Student: The target is a collagen-like protein from Bacillus: MNVLDRCKEFHFPCAFPPFTPGVTGPTGATGPTGATGLTGSTGSTGATGLTGPTGPTGATGSTGSTGATGPTLPLVVMTAIKSGAQSTTGVITSWTEQVDTATSFNSVTGVYTIPTTGYYNIEATFRVIVDPEGTVGWIGSILVNGLDVASGFQFLEPNTVTANDTTLTLAKVESLNVGDQVQLNINLDSSPTGMLQGGVDTTFSIFRIT

The starting design is a 75-residue minibinder: GKFKLVLSPEVLKFFDEGSEKVLEALKRMSKASNAEEAFKELQKFAKKDEDKEEIRKVMRKINKKGLNIIFYRKD

In silico complex, binder last:
């Protein structure tokens, strides 16, 4: 009934995968065929002998060496934890950076600007405390350039005591271009007392896969 | 629509074990254009007197496990 149950939801590991190393280059080409052997010697003195036959063709050269391993891609990782609570619907602002290897996150606005084109894993956790009077709920989203690419919701029953402290985990792999903007959004319109919590349970993480 | 409802196997099982009304709610959510529309569809079923207890049973199971209902954009 906590973070462990969230991990079962999507078959995603809770841990981030390591960066992907560069691939090894292809094996080099096979070497050239060896030279043809020398012509045989001329016969001994006396009656002129026939010239010996041409020697056999030399062996094929060895296969070239395997190509060099390709370069390792730079690590692009950002993790952040929400600073303080937020009771307003909209983009989630005010973050504390934990890691930002590409210096691409604005912790005040909550905007991550993609530093290089590639495939990215975007992960978010949202912790919202609600006072469930009536049918209430809230929606968390990952935005790319202001448009949802993943959204999820919590739906709460009236007067249930087990629904005060609610969480959502989202993960989405996206093909992103340099300059694309990634943000998290919270919609509390159906939770008038809802409060997105600051701390380690409201997180924003992004890393480049390739 | 442009979004696809994605349910974990555990969440899907809770819906599949429900009545025909629970399955109708799932069907309507799956046709929604976004998470807000899906939320409102589920809310409609949870408010109907004749159907609300079956929807509430499913939601209690999901909430107790800390599971979520998620939409991904189709790209």
């Amino acid at each position: 009934m906590n973070v462990l149950d969230r991990c079962k939801e999507f078959h995603f590991p809770c841990a981030f995968p390591p960066f992907t190393p560069g691939v090894t280059g292809p094996t080099g080409a096979t070497g050239p065929t060896g030279a043809t052997g020398l012509t045989g010697s001329t016969g001994s003195t006396g009656a002129t002998g026939l010239t010996g036959p041409t020697g056999p063709t030399g062996a094929t050269g060895s296969t070239g060496s395997t190509g060099a391993t390709g370069p390792t891609l730079p690590l692009v990782v950002m993790t952040a934890i929400k600073s303080g609570a937020q009771s307003t619907t909209g983009v989630i602002t005010s973050w504390t950076e934990q890691v930002d290897t590409a210096t691409s996150f604005n912790s005040v606005t909550g905007v991550y600007t993609i530093p290089t084109t590639g495939y990215y894993n975007i992960e978010a956790t949202f912790r919202v405390i609600v006072d469930p009077e009536g049918t209430v709920g809230w929606i968390g989203s990952i935005l790319v350039n202001g448009l949802d690419v993943a959204s999820g919701f919590q739906f709460l029953e009236p007067n249930t005591v087990t629904a005060n402290d609610t969480t959502l985990t989202l993960a989405k792999v996206e093909s992103l271009n340099v300059g694309d903007q990634v943000q998290l959004n919270i919609n509390l319109d159906s939770s008038p007392t809802g409060m997105l919590q600051g701390g380690v349970d409201t997180t924003f993480s992004i890393f480049r896969i390739t | 629509g442009k979004f696809k409802l994605v349910l974990s196997p555990e969440v899907l099982k809770f819906f599949d074990e429900g009545s025909e009304k629970v399955l109708e709610a799932l069907k309507r959510m799956s046709k929604a254009s976004n998470a807000e529309e899906a939320f409102k569809e589920l809310q409609k079923f949870a408010k109907k007197d004749e159907d609300k207890e079956e929807i509430r049973k499913v939601m209690r199971k999901i909430n107790k496990k800390g599971l979520n209902i998620i939409f991904y954009r189709k790209d």

How does it sit?

Tutor: All structures and binding changes here are computed predictions, unconfirmed by measurement. Residues numbered above 75 belong to the target. The binder's second strand pairs with a target strand, with backbone hydrogen bonds from I69, F71 and the following R73 to target F153, S151 and V149. Its third and fourth helices cover the exposed target rings F153 and F155, using F39, L42, Q43, A46 and M59. The best design so far serves as each variant's parent.

Student: What happens with R56F and K65E?

Tutor: Predicted binding is greatly improved, and this becomes the parent. In the fourth helix, R56 forms a salt bridge with target E157; phenylalanine instead lies against F155, L156, E157 and P158. Position 65 makes no steady contact either way, so the ring covering this largely nonpolar patch is the likelier cause, though the changes come together.

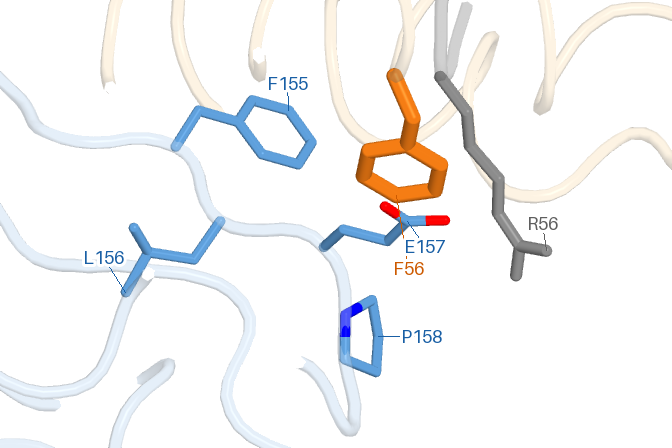
R56F beside target F155, L156, E157 and P158, with the old side chain gray, the new one orange and target residues blue. In every panel, a dashed line is a polar contact in that particular model; the text counts only contacts that most of the models share.

Student: And K4M, Q43Y and F56Y?

Tutor: Predicted binding is essentially unchanged, so the parent stays. Y56 touches the same four residues as phenylalanine, suggesting either ring serves. Y43 still meets target V136 and F155 but gives up glutamine's hydrogen bond to S190. Position 4 stays off the interface.

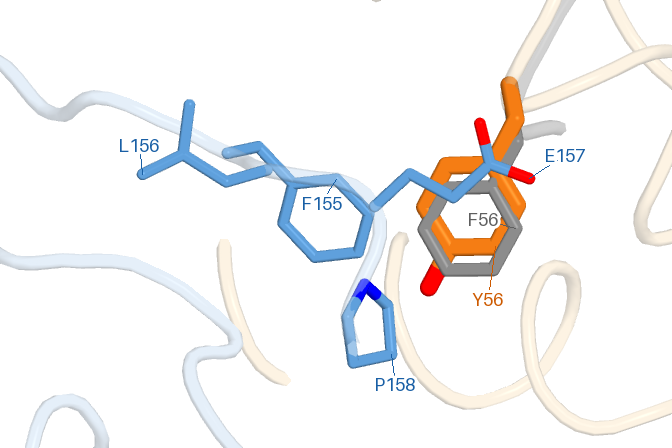
F56Y beside target F155, L156, E157 and P158.

Student: What about A35F, F39T and L42M in the third helix?

Tutor: The predicted effect is strongly negative, and the model cannot place the binder reliably. In the parent, A35 grazes target I139, S151 and F153, while F39 and L42 cover F153 and F155. A ring at 35 may crowd the interface, and small, polar threonine may leave a gap at 39, but their effects cannot be separated.

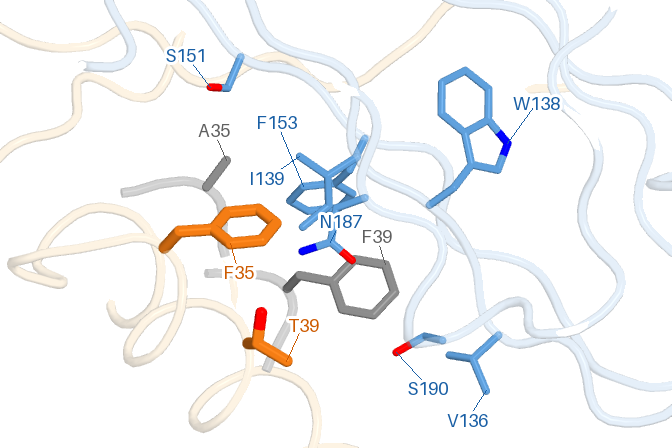
F39T and A35F laid onto the parent's pose, near target I139, S151, F153 and S190.

Student: How do R60M and I69V fare?

Tutor: They are expected to reduce affinity sharply. Uncharged methionine loses R60's salt bridge to target E157, and N63's hydrogen bond to the F155 backbone also disappears. V69 keeps both pairing and packing with F153. The lost charge pair is a plausible cause, though the smaller valine could also fit less snugly.

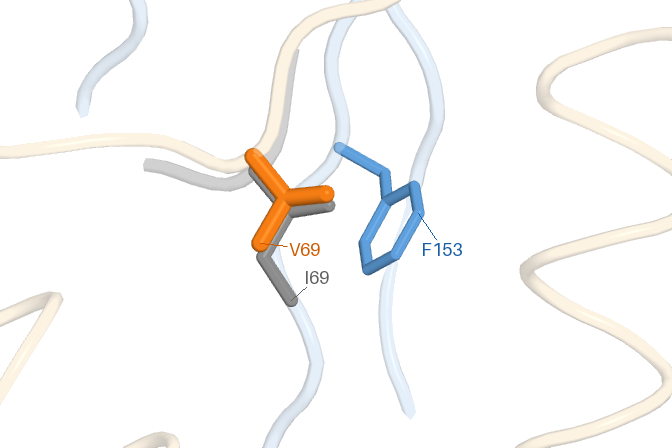
I69V beside target F153.

Student: Suppose we take A35G with F56E?

Tutor: That variant is far less likely to bind, by the model, with no dependable pose. Glutamate would replace the ring with a negative charge beside target E157, and glycine tends to destabilize helices. Either could be responsible.

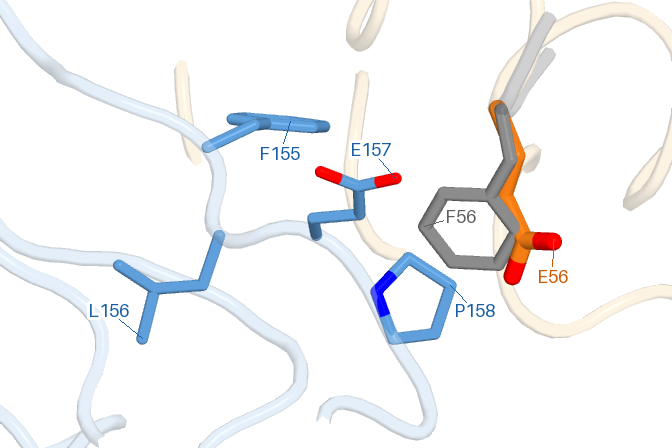
F56E near target F155, L156, E157 and P158.

Student: And Q43Y with F56I?

Tutor: Predicted binding is greatly reduced. I56 still touches target F155, E157 and P158 but misses L156, while Y43 retains only V136. Since Q43Y is tolerated alongside K4M and F56Y, I suspect branched isoleucine is a poor substitute for a flat ring at 56.

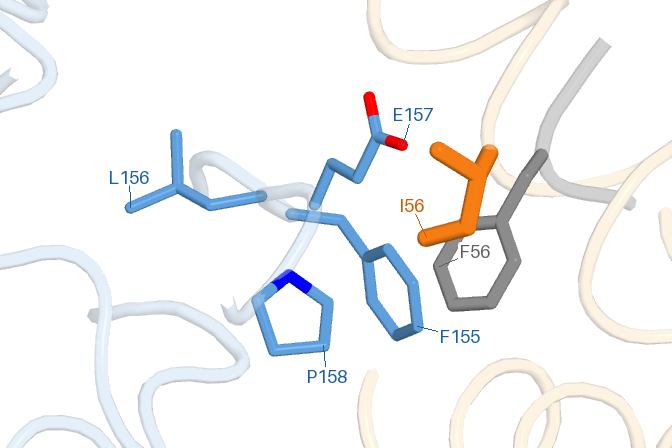
F56I beside target F155, L156, E157 and P158.

Student: What do L12W and Q43V do?

Tutor: Their predicted effect is negative. V43 keeps target F155 but loses V136 and the S190 hydrogen bond. The earlier Y43 variant loses that bond without a net cost, so valine's short reach or poor helix preference may matter more. W12 makes no steady target contact but could disturb the binder's fold.

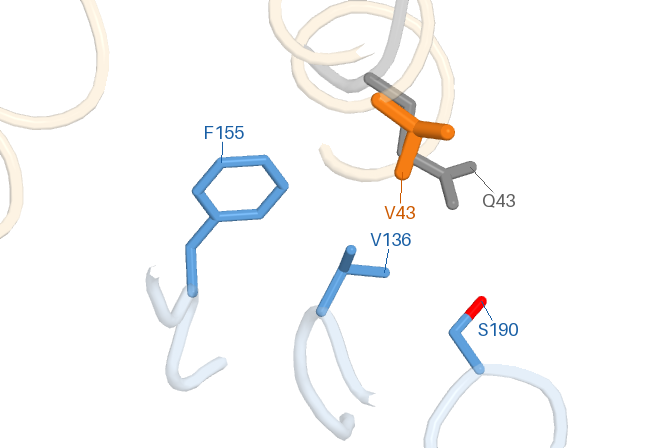
Q43V near target V136, F155 and S190.

Student: How about F56R and Y72V?

Tutor: Predicted binding is reduced. Arginine touches only target E157, abandoning the ring's wider patch. On the binder's second strand, V72 still meets target K172 but loses tyrosine's contact with A150 and its hydrogen bond to the A171 backbone. Both losses may contribute.

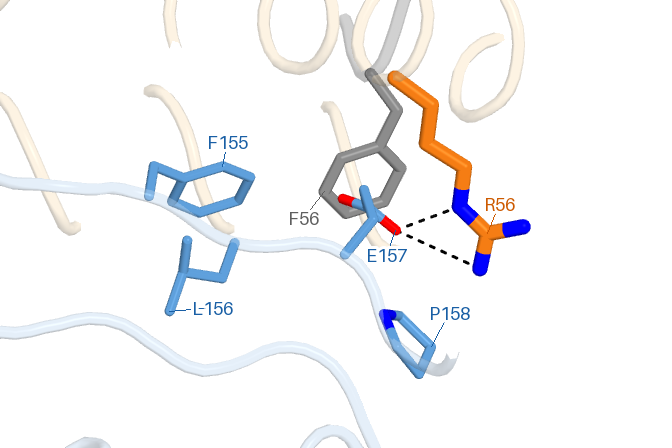
F56R near target F155, L156, E157 and P158.

Student: What of L7F and N63M?

Tutor: The model makes this variant much less likely to bind and finds no convincing placement. Methionine's side chain cannot reproduce N63's hydrogen bond to the target F155 backbone. L7 has no steady target contact, so a bulkier residue there might act through the fold. The cause remains uncertain.

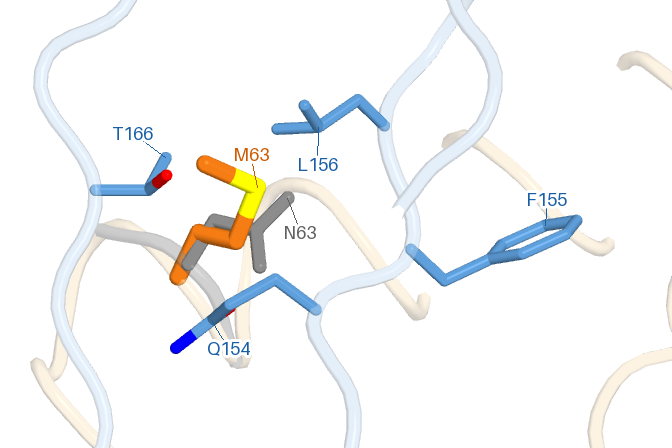
N63M near target Q154, F155, L156 and T166.

Student: And K4V, V6L and F39L?

Tutor: Together they are expected to reduce affinity. L39 keeps target G137, I139, F153 and F155 and adds W138, but loses V136 and S190. N63's hydrogen bond goes too. Positions 4 and 6, in the binder's first strand, make no steady target contact but might alter its own packing, so leucine at 39 cannot be singled out.

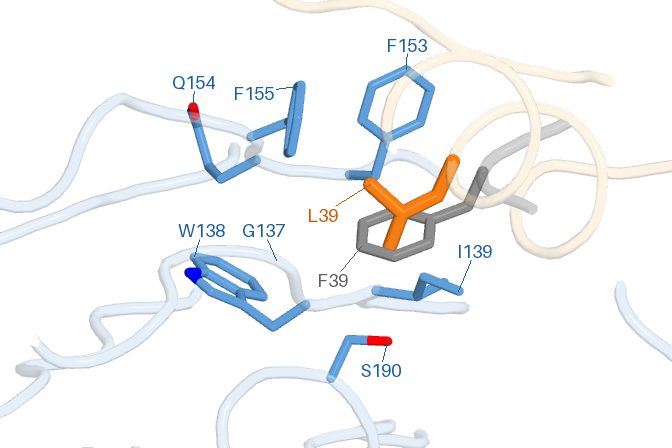
F39L among target G137, W138, I139, F153 and F155.

Student: What comes of F3I and R73Y?

Tutor: Predicted binding stays about the same, and the parent is retained. I3 loses phenylalanine's contact with target D148. Y73 gives up a salt bridge to E174, but lies along D148 through S151, hydrogen bonds to S151 and preserves the backbone pairing with V149. Gains and losses may cancel.

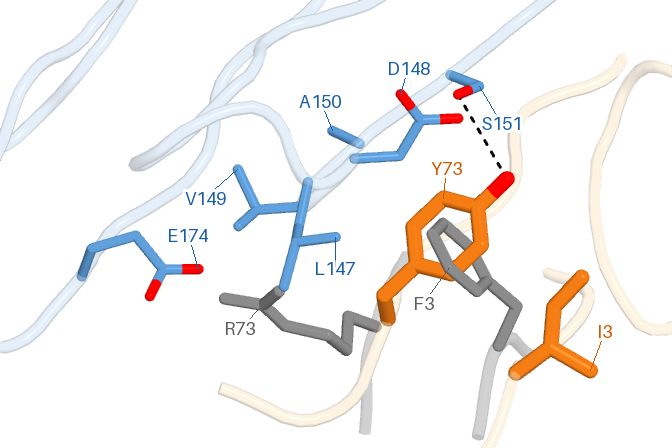
R73Y and F3I near target D148, V149, A150, S151 and E174.

Student: And F3R, I70F and R73I?

Tutor: Here the predicted effect is negative. R3 trades packing on target D148 for a hydrogen bond to its backbone, and F70 meets L170 as isoleucine does. I73 keeps the V149 pairing but loses the E174 salt bridge, without tyrosine's bond to S151. Elsewhere, F56 loses L156, and N63 and Y72 lose their hydrogen bonds, suggesting a subtly shifted fit.

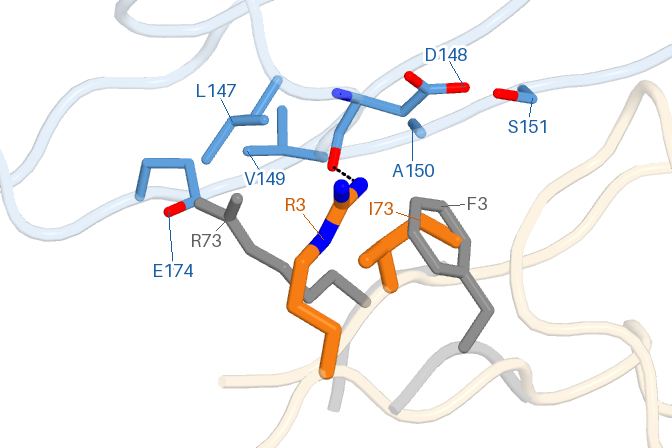
R73I and F3R near target D148, V149 and E174.

Student: What about F39L with Y72K?

Tutor: Predicted binding is improved, giving a new parent. L39 retains target G137, I139, F153 and F155, while A35 now packs against S151 and G152, and A38 against F153. The smaller leucine may let the helix settle closer. K72 loses A150 but, unlike valine, keeps the hydrogen bond to A171. N63's bond disappears, so it seems dispensable. Because F39L also appears in a variant predicted to be weaker, its partners evidently matter.

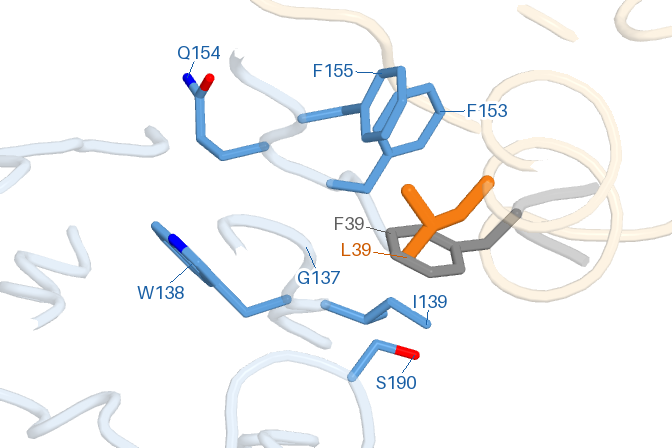
F39L beside target G137, I139, F153 and F155.

Student: How do F3L, E36K and N68Q do?

Tutor: They are expected to enhance affinity, and are carried forward. L3 adds target A150 to its contacts with D148 and V149. K36 rests on I139 as glutamate does. In the loop before the second strand, Q68 loses a hydrogen bond to T167, keeps one to T169, and packs against T169 as well as L168. A35 gains a backbone hydrogen bond to S151. The fit looks closer, but no single change can take the credit.

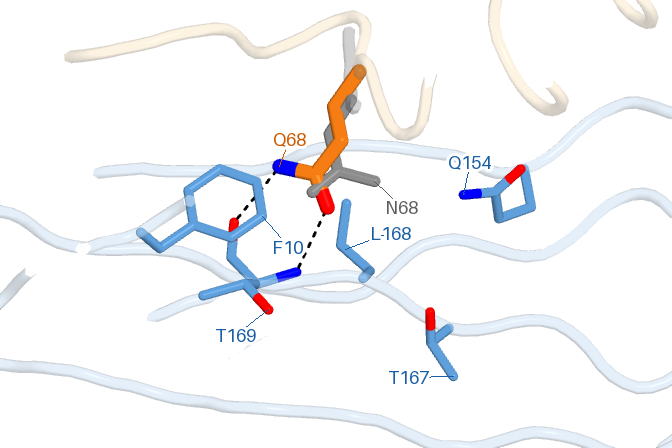
N68Q near target T167, L168 and T169.

Student: And A35G with L39A?

Tutor: Predicted binding is severely reduced, with no reliable pose. Glycine removes the methyl group lying by target S151, G152 and F153, and alanine is probably too short to replace leucine over I139, F153 and F155. Together they likely hollow out the interface.

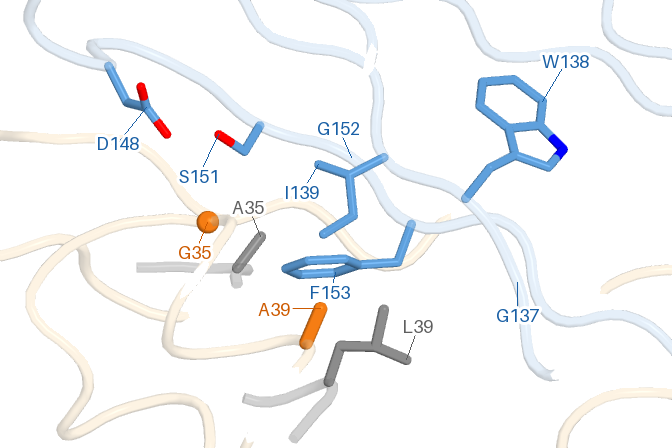
L39A and A35G near target G137, I139, S151, G152 and F153.

Student: Which design comes out best, then?

Tutor: The one carrying F3L, E36K, F39L, R56F, K65E, N68Q and Y72K. It has a confidently modelled interface and is predicted to bind far better than the start: GKLKLVLSPEVLKFFDEGSEKVLEALKRMSKASNAKEALKELQKFAKKDEDKEEIFKVMRKINKEGLQIIFKRKD

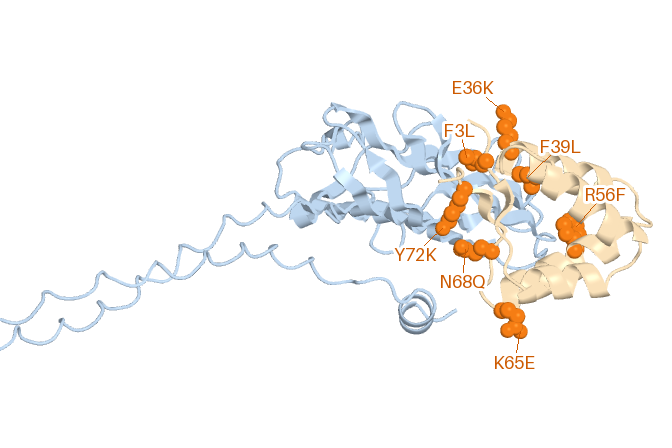
The final complex, with the target pale blue, the binder pale orange and side chains that differ from the start as orange spheres.

Student: So what does this target want from a binder?

Tutor: The predictions favor backbone pairing with target V149 and S151, plus nonpolar cover for F153 and F155. That means leucine or phenylalanine at binder position 39, supported by L42, M59 and I69, with a small alanine at 35. They favor an aromatic ring at 56 against target F155 through E157, arginine at 60 to pair with E157, and a long hydrogen bond donor at 72 reaching the A171 backbone. L3 and Q68 suit the edges. Avoid glycine or bulk at 35, small residues at 39, and charged or branched aliphatic residues at 56, remembering that each of these is judged only alongside other changes.